Client: How does a small protein grip a site made of exposed strands, where backbone groups need hydrogen-bond partners and greasy side chains lie among polar ones?

Consultant: It has to match backbone and side chains at once. Everything I say about binding is a prediction, drawn from computed structures rather than measurement.

Client: The target is the spore coat protein U/FanG domain-containing protein of Pluralibacter gergoviae: MFQNKTIMALSAAGLLFVSAVNAADEGSTTPSNTANMHVKLTVLAACTLAVDEMDFGRHQSNEASKIDVNANATVTCTKGIPYVLKVNEKHTYAMKKEGETITVPYKLYTDAAHGQTVDDTDGIHGTGTGSDQGETVPIYGEVTAAALQAAPAGDYADDVTLVVTY

The starting minibinder is: MHFAIAVMRRGRAVQFDGDVELLSAPSSDLVDVRETLRDASGRIIRRRRVRIPRSEYESGREYREFIRAARRYLRSQ

Computed backbone of the complex, before any changes:
Amino acid sequence: MFQNKTIMALSAAGLLFVSAVNAADEGSTTPSNTANMHVKLTVLAACTLAVDEMDFGRHQSNEASKIDVNANATVTCTKGIPYVLKVNEKHTYAMKKEGETITVPYKLYTDAAHGQTVDDTDGIHGTGTGSDQGETVPIYGEVTAAALQAAPAGDYADDVTLVVTY
Amino acid sequence: MHFAIAVMRRGRAVQFDGDVELLSAPSSDLVDVRETLRDASGRIIRRRRVRIPRSEYESGREYREFIRAARRYLRSQ
Repeated sequence: MFQNKTIMALSAAGLLFVSAVNAADEGSTTPSNTANMHVKLTVLAACTLAVDEMDFGRHQSNEASKIDVNANATVTCTKGIPYVLKVNEKHTYAMKKEGETITVPYKLYTDAAHGQTVDDTDGIHGTGTGSDQGETVPIYGEVTAAALQAAPAGDYADDVTLVVTY
Repeated sequence: MHFAIAVMRRGRAVQFDGDVELLSAPSSDLVDVRETLRDASGRIIRRRRVRIPRSEYESGREYREFIRAARRYLRSQ
């Protein structure tokens, strides 16, 4: 019982029909009239820091109440950039009378309730919004009534360095 | 790692930029870095290659050296 002739003939015809027609049509898509343009943009991670003056104002030494003020730091960062704002190093928070050793102690807080000083944490964390207006970071200052009452007349100042790490 | 620095002098903020570039890690305890300090115009005030503790690099505490350098620069002006 032989079926070899029929099988061999059908196999050869089927392979030529399928392979030659479909493979050639599927693989050719390279017209000479097209070109690719590579388009690129690099957005740099950058932050800037601006700091307002903190002015406790003008006071008589016999006032019974503490002095509370705030001042703003403004952090302007590329969108999505995490940052930390802090007072850069251990600092003695004391306003000094020019040319004298007399000081008025003060405190800086990270919150309006005066719950945490600027030194109590690793800093104030934020994330850049990409706004050219930046993000406002309030810093809260306090002079106690006792410190004010102990202060001789005069002008007092201190300088604080801030840093943003990103 | 980058730093935006505001040094207060006579009630005015003077701005600097710091950059710490990792160059190599010669051991588990030390790294070689390039430190670059720039003024507000982008001019390089100081650039140096130094070997520092890996923990100092990883914690980001190198900003303290940049602030010391910025203050020295301002005093020399």

How do they meet?

Consultant: The binder's first strand pairs with the target strand from Leu162 to Tyr166, while its second helix lies against target Lys86, Asn88, Thr161 and Val163. Each step makes substitutions in the template, the best binder so far, and the contacts I name are on the target.

Client: Step one is I67V. The binder's helical Ile67 rests on Asn88, Thr161 and Val163.

Consultant: Predicted affinity is about level, so the template stays. The shorter valine lets go of Val163, while binder Arg64 gains a salt bridge to Glu89, which may compensate.

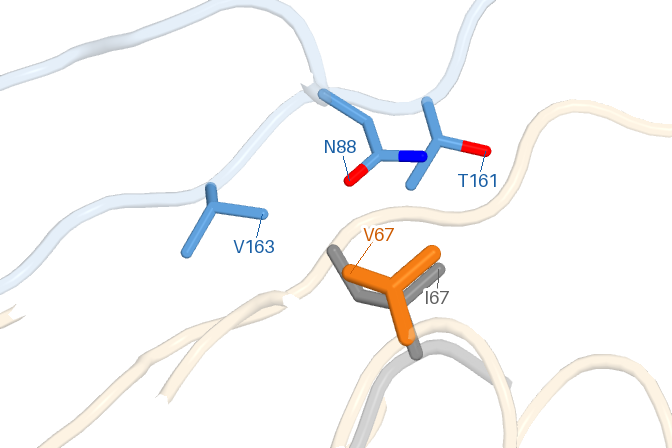
I67V beside target Asn88, Thr161 and Val163, with the old side chain gray, the new one orange and target residues blue. Each close-up shows one of several predicted models, with close polar atoms joined by dashes; the text follows the consensus of the predictions, so the two can differ.

Client: What about F3Q+A4V+A6Y+I67N? Besides Ile67, that replaces Phe3, which touches Val163 and Thr165, and the alanines that pair with the Val164 and Leu162 backbones.

Consultant: The calculation strongly disfavors it and finds no reliable binding arrangement. Two hydrophobic contacts turn polar and two small residues grow, so the cause is unresolved.

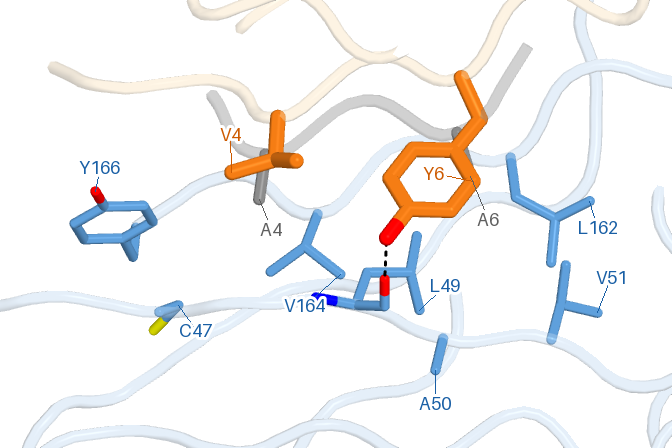
A4V and A6Y near target Leu49, Val51, Leu162 and Val164.

Client: And H2P+A4D+M8Q+Y63F? His2 pairs with Tyr166, Ala4 touches Thr48, Met8 meets Val160, and Tyr63 hydrogen-bonds to Lys86.

Consultant: It ranks far lower, with no trustworthy complex. Proline lacks the backbone NH used in strand pairing, and phenylalanine lacks tyrosine's hydroxyl. Either could matter, as could the other two substitutions.

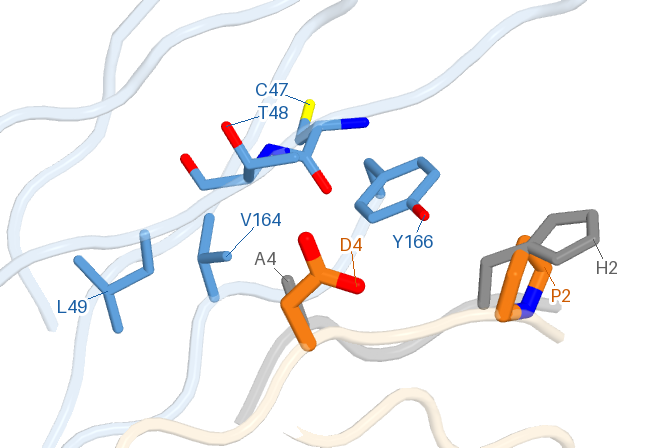
A4D and H2P near target Thr48, Val164 and Tyr166.

Client: Next is I5T, where the first strand's isoleucine leans on Val163.

Consultant: Predicted affinity falls. Threonine keeps that contact and hydrogen-bonds to the Leu162 backbone, but binder Met1, Phe3 and Ala6 lose packing against Thr165, Val163 and Leu49, respectively. The larger, nonpolar isoleucine probably seats the strand better.

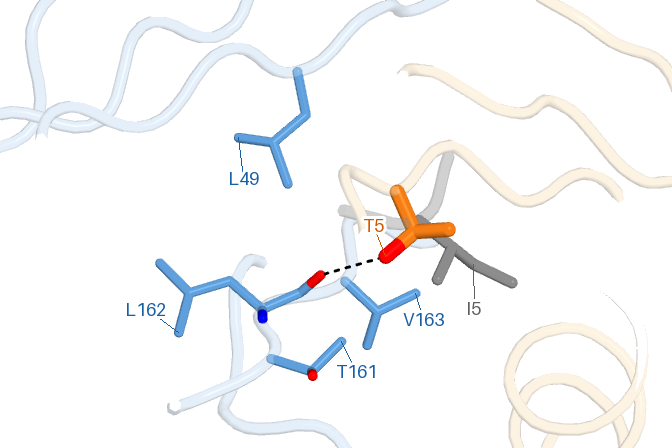
I5T beside target Leu162 and Val163.

Client: How does M1F fare? Met1 begins that strand, against Thr165.

Consultant: It is expected to be a stronger binder and becomes the template. Phenylalanine touches the same threonine, so the contacts alone don't explain the gain. A rigid ring may cover it better than a flexible chain.

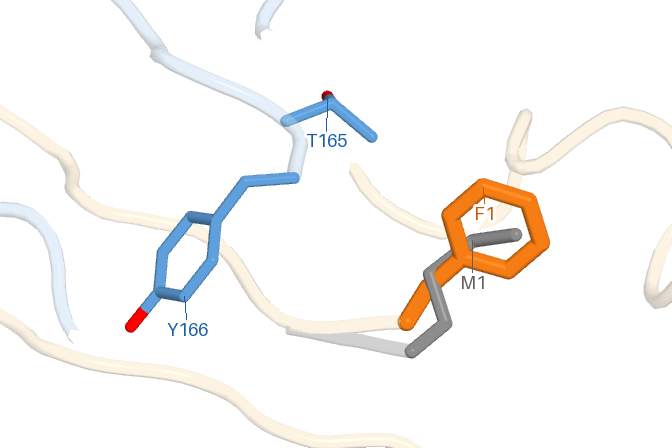
M1F beside target Thr165 and Tyr166.

Client: Then H2K? His2 both packs against Tyr166 and hydrogen-bonds with it, backbone to backbone.

Consultant: Predicted affinity rises, and Lys2 joins Phe1 in the template. Both Tyr166 interactions remain, and a hydrogen bond forms to the backbone of Ala45, in a loop. Lysine's reach plausibly accounts for the benefit.

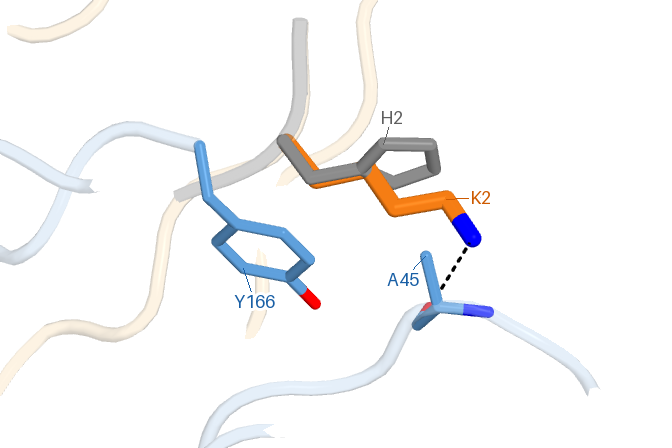
H2K with target Ala45 and Tyr166.

Client: What happens with A6G? In this template, Ala6 touches Leu49 and Val51 and pairs with Leu162.

Consultant: It ranks much lower. Glycine preserves the backbone bond but loses both hydrophobic contacts. That lone methyl group seems to fill an important space, and glycine's flexibility may also loosen the strand.

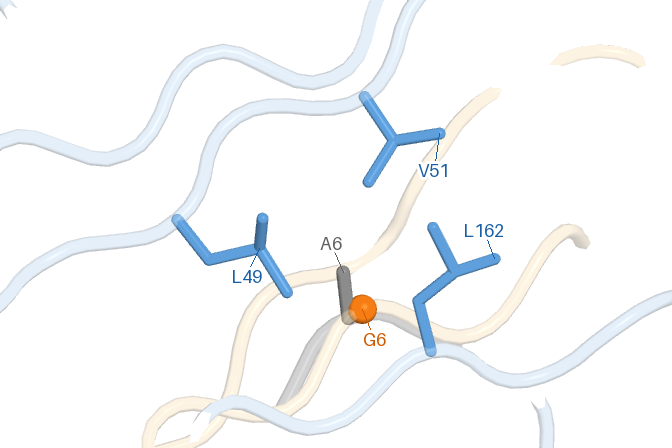
A6G with target Leu49, Val51 and Leu162.

Client: Consider F1M+K2H+V50G+F66L. Phe1 touches Thr165 and Lys2 meets Ala45 and Tyr166, while binder Val50 and Phe66 have no consistent target partner.

Consultant: The calculation disfavors it. The Ala45 bond disappears, and Ala6 slips off Val51. Undoing two favorable substitutions is a likely cause, though the other two could disturb the binder's own fold.

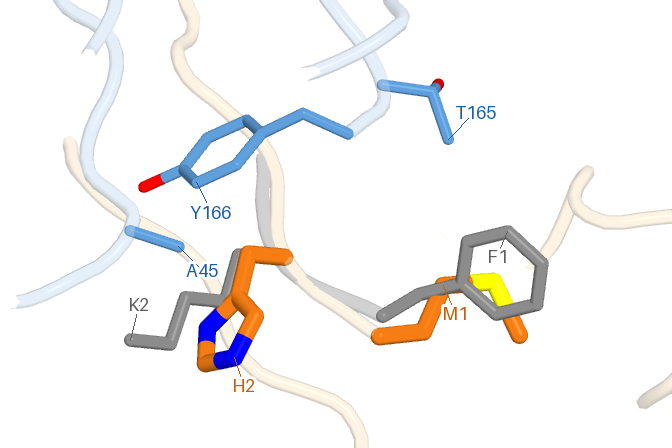
K2H and F1M near target Ala45, Thr165 and Tyr166.

Client: What of F1I+F3Q+A4F+A6E? Both phenylalanines touch Thr165, Ala4 touches Thr48, and Ala6 sits against Leu49 and Val51.

Consultant: It is expected to be a far weaker binder, and its placement is uncertain. Putting glutamate against a hydrophobic patch looks costly, but nothing separates that from the accompanying substitutions.

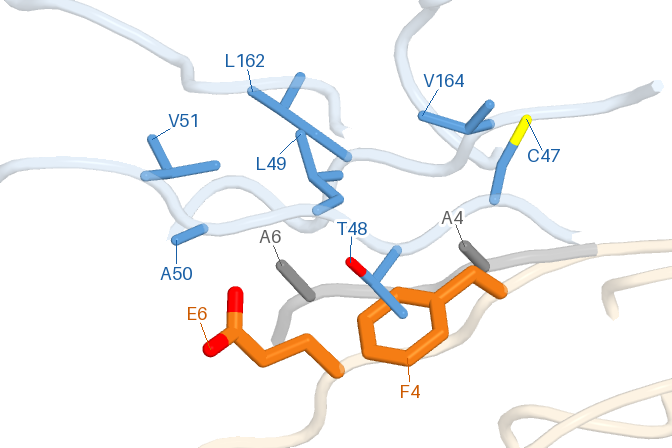
A4F and A6E near target Thr48, Leu49 and Val51.

Client: Now F3Y, at the ring that lies on Thr165.

Consultant: Predicted affinity drops. Tyrosine touches Val163 as well as Thr165, and binder Tyr63 gains a hydrogen bond to Lys86, but Ile67 loses Val163. The added hydroxyl may shift how strand and helix share that valine, although the contacts give no clear explanation.

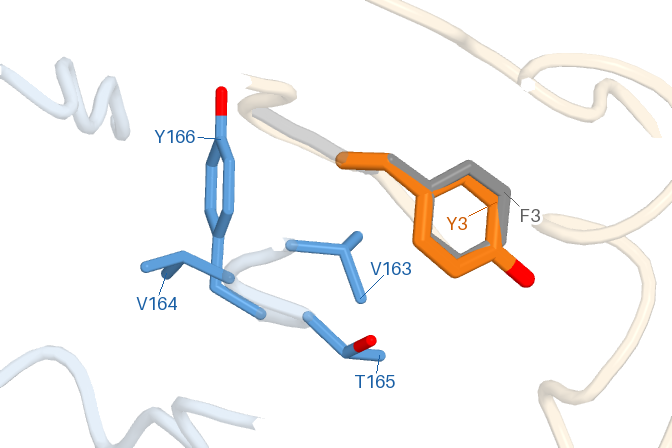
F3Y beside target Val163 and Thr165.

Client: And A4R+A13E+Q15M+R64K? Ala4 touches Thr48, Ala13 grazes Val51, Gln15 hydrogen-bonds to the Leu49 backbone, and Arg64 forms a salt bridge with Glu89.

Consultant: This ranks far below the template, without a credible docked structure. New charges arrive near nonpolar groups, and methionine cannot replace glutamine's side-chain hydrogen bonding. Their separate effects are unknown.

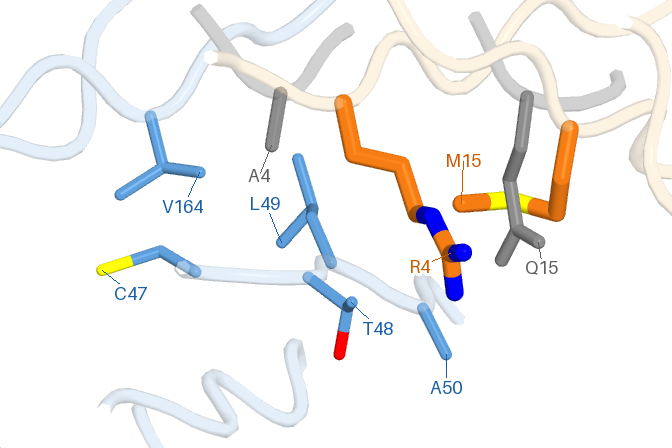
A4R and Q15M near target Thr48, Leu49 and Val164.

Client: What does I67N do alone? Ile67 currently contacts Thr161 and Val163.

Consultant: Predicted affinity falls sharply, and no dependable complex emerges. A polar amide probably suits this patch poorly, and asparagine is also a weak helix former. This substitution might have been enough to explain step two.

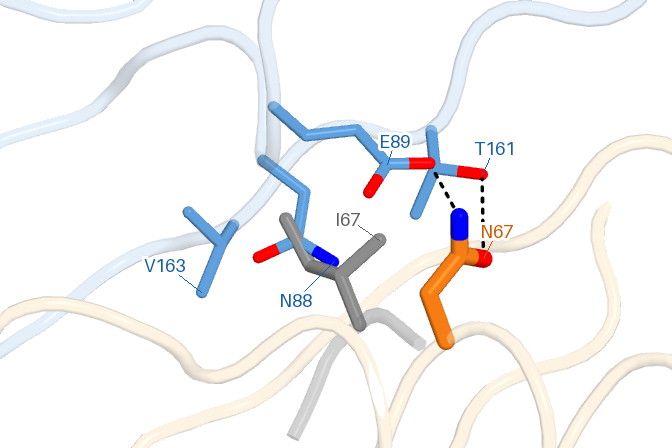
I67N near target Asn88, Thr161 and Val163.

Client: And I67V on the present template, replacing that same isoleucine?

Consultant: It ranks about the same, so Ile67 stays. Valine touches Asn88, Thr161 and Val163. Together with the asparagine result, this suggests that nonpolar character matters more here than exact length.

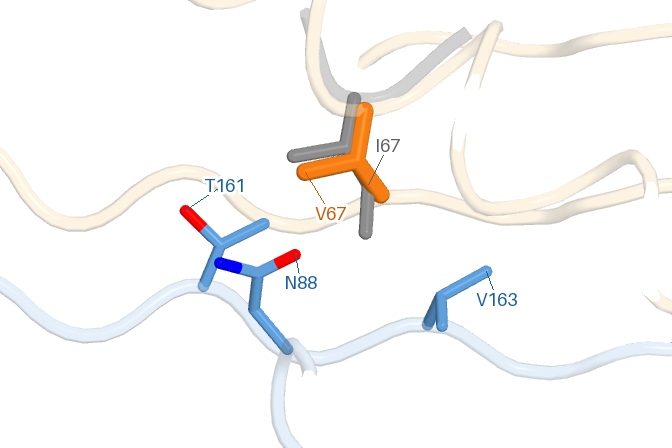
I67V with target Asn88, Thr161 and Val163.

Client: How about A4I? Ala4 rests on Thr48 and pairs with Val164.

Consultant: The calculation has no real preference, and the template is unchanged. Isoleucine keeps the pairing and spreads over Cys47, Thr48, Leu49, Val164 and Tyr166, but Ala6 loses Leu49 and Val51. Packing gained at one position is apparently paid for at the other.

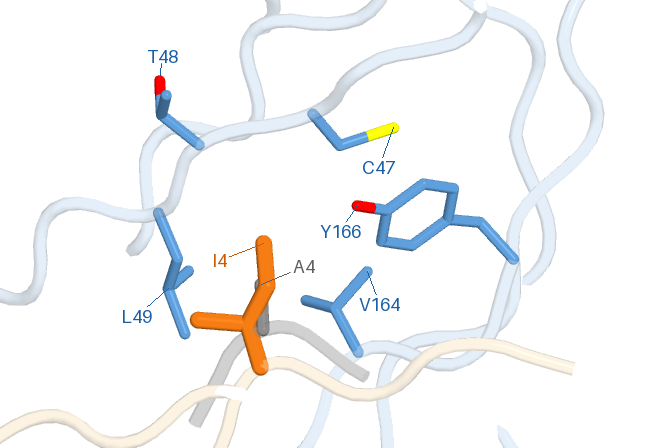
A4I among target Cys47, Thr48, Leu49, Val164 and Tyr166.

Client: Next is M8W+A13Y+I67V+R71E. Met8 touches Val51 and pairs with Val160, Ala13 skims Val51, Ile67 meets Thr161 and Val163, and Arg71 hydrogen-bonds to Thr161.

Consultant: The calculation favors it, making it the template. Trp8 lies against Glu53 and Asp159, while Tyr13 packs against Val51 and Asp52 and hydrogen-bonds to the Val160 backbone. Val67 touches Asn88 and Thr161, Glu71 keeps the Thr161 bond, and binder Tyr63 gains contact with Glu89.

Tyr13 seems to take over Met8's partners as tryptophan covers new surface, and removing arginine changes the local charge. I67V was neutral alone, which points toward the other three without singling one out.

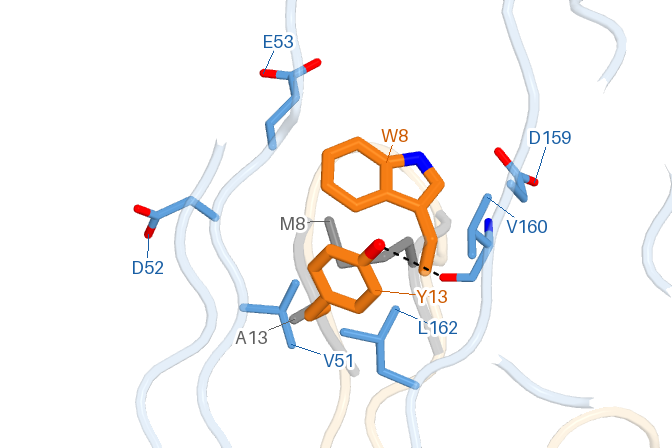
M8W and A13Y near target Val51, Asp52, Glu53, Asp159 and Val160.

Client: Which design is best overall?

Consultant: That one, carrying M1F+H2K+M8W+A13Y+I67V+R71E. It ranks far above the start, with a confidently modeled interface: FKFAIAVWRRGRYVQFDGDVELLSAPSSDLVDVRETLRDASGRIIRRRRVRIPRSEYESGREYREFVRAAERYLRSQ

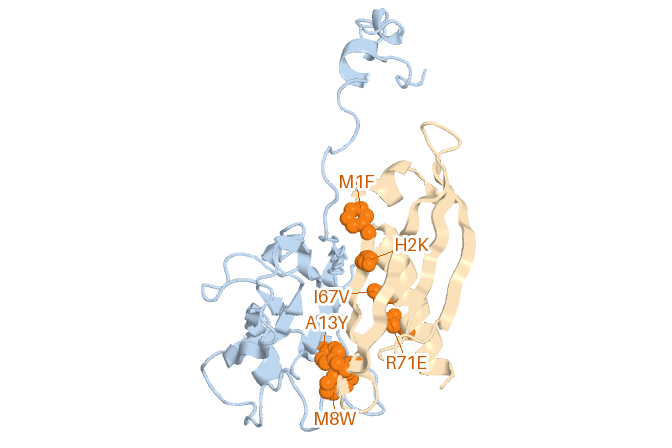
The final complex, with the target pale blue, the binder pale orange and side chains that differ from the start as orange spheres.

Client: So what does this target want?

Consultant: The predictions favor a strand whose positions 2, 4 and 6 pair with target Tyr166, Val164 and Leu162. Along it they prefer phenylalanine at 1 and 3 over Thr165, isoleucine at 5 over Val163, and alanine at 6 against Leu49 and Val51. Position 4 accepts alanine or isoleucine. Lysine is preferred to histidine at 2, though its Ala45 bond is absent from the final model.

On the helix, they favor isoleucine or valine at 67, near target Thr161. The best design also has Tyr63 and Arg64 engaging target Lys86 and Glu89 between them, and its Trp8, Tyr13 and Glu71 are supported only as a group.

The calculations argue against glycine at 6 and asparagine at 67 most strongly, and also against threonine at 5 and tyrosine at 3. At this site, they suggest preserving the close nonpolar fit along the paired strand, even when a polar replacement offers an extra hydrogen bond.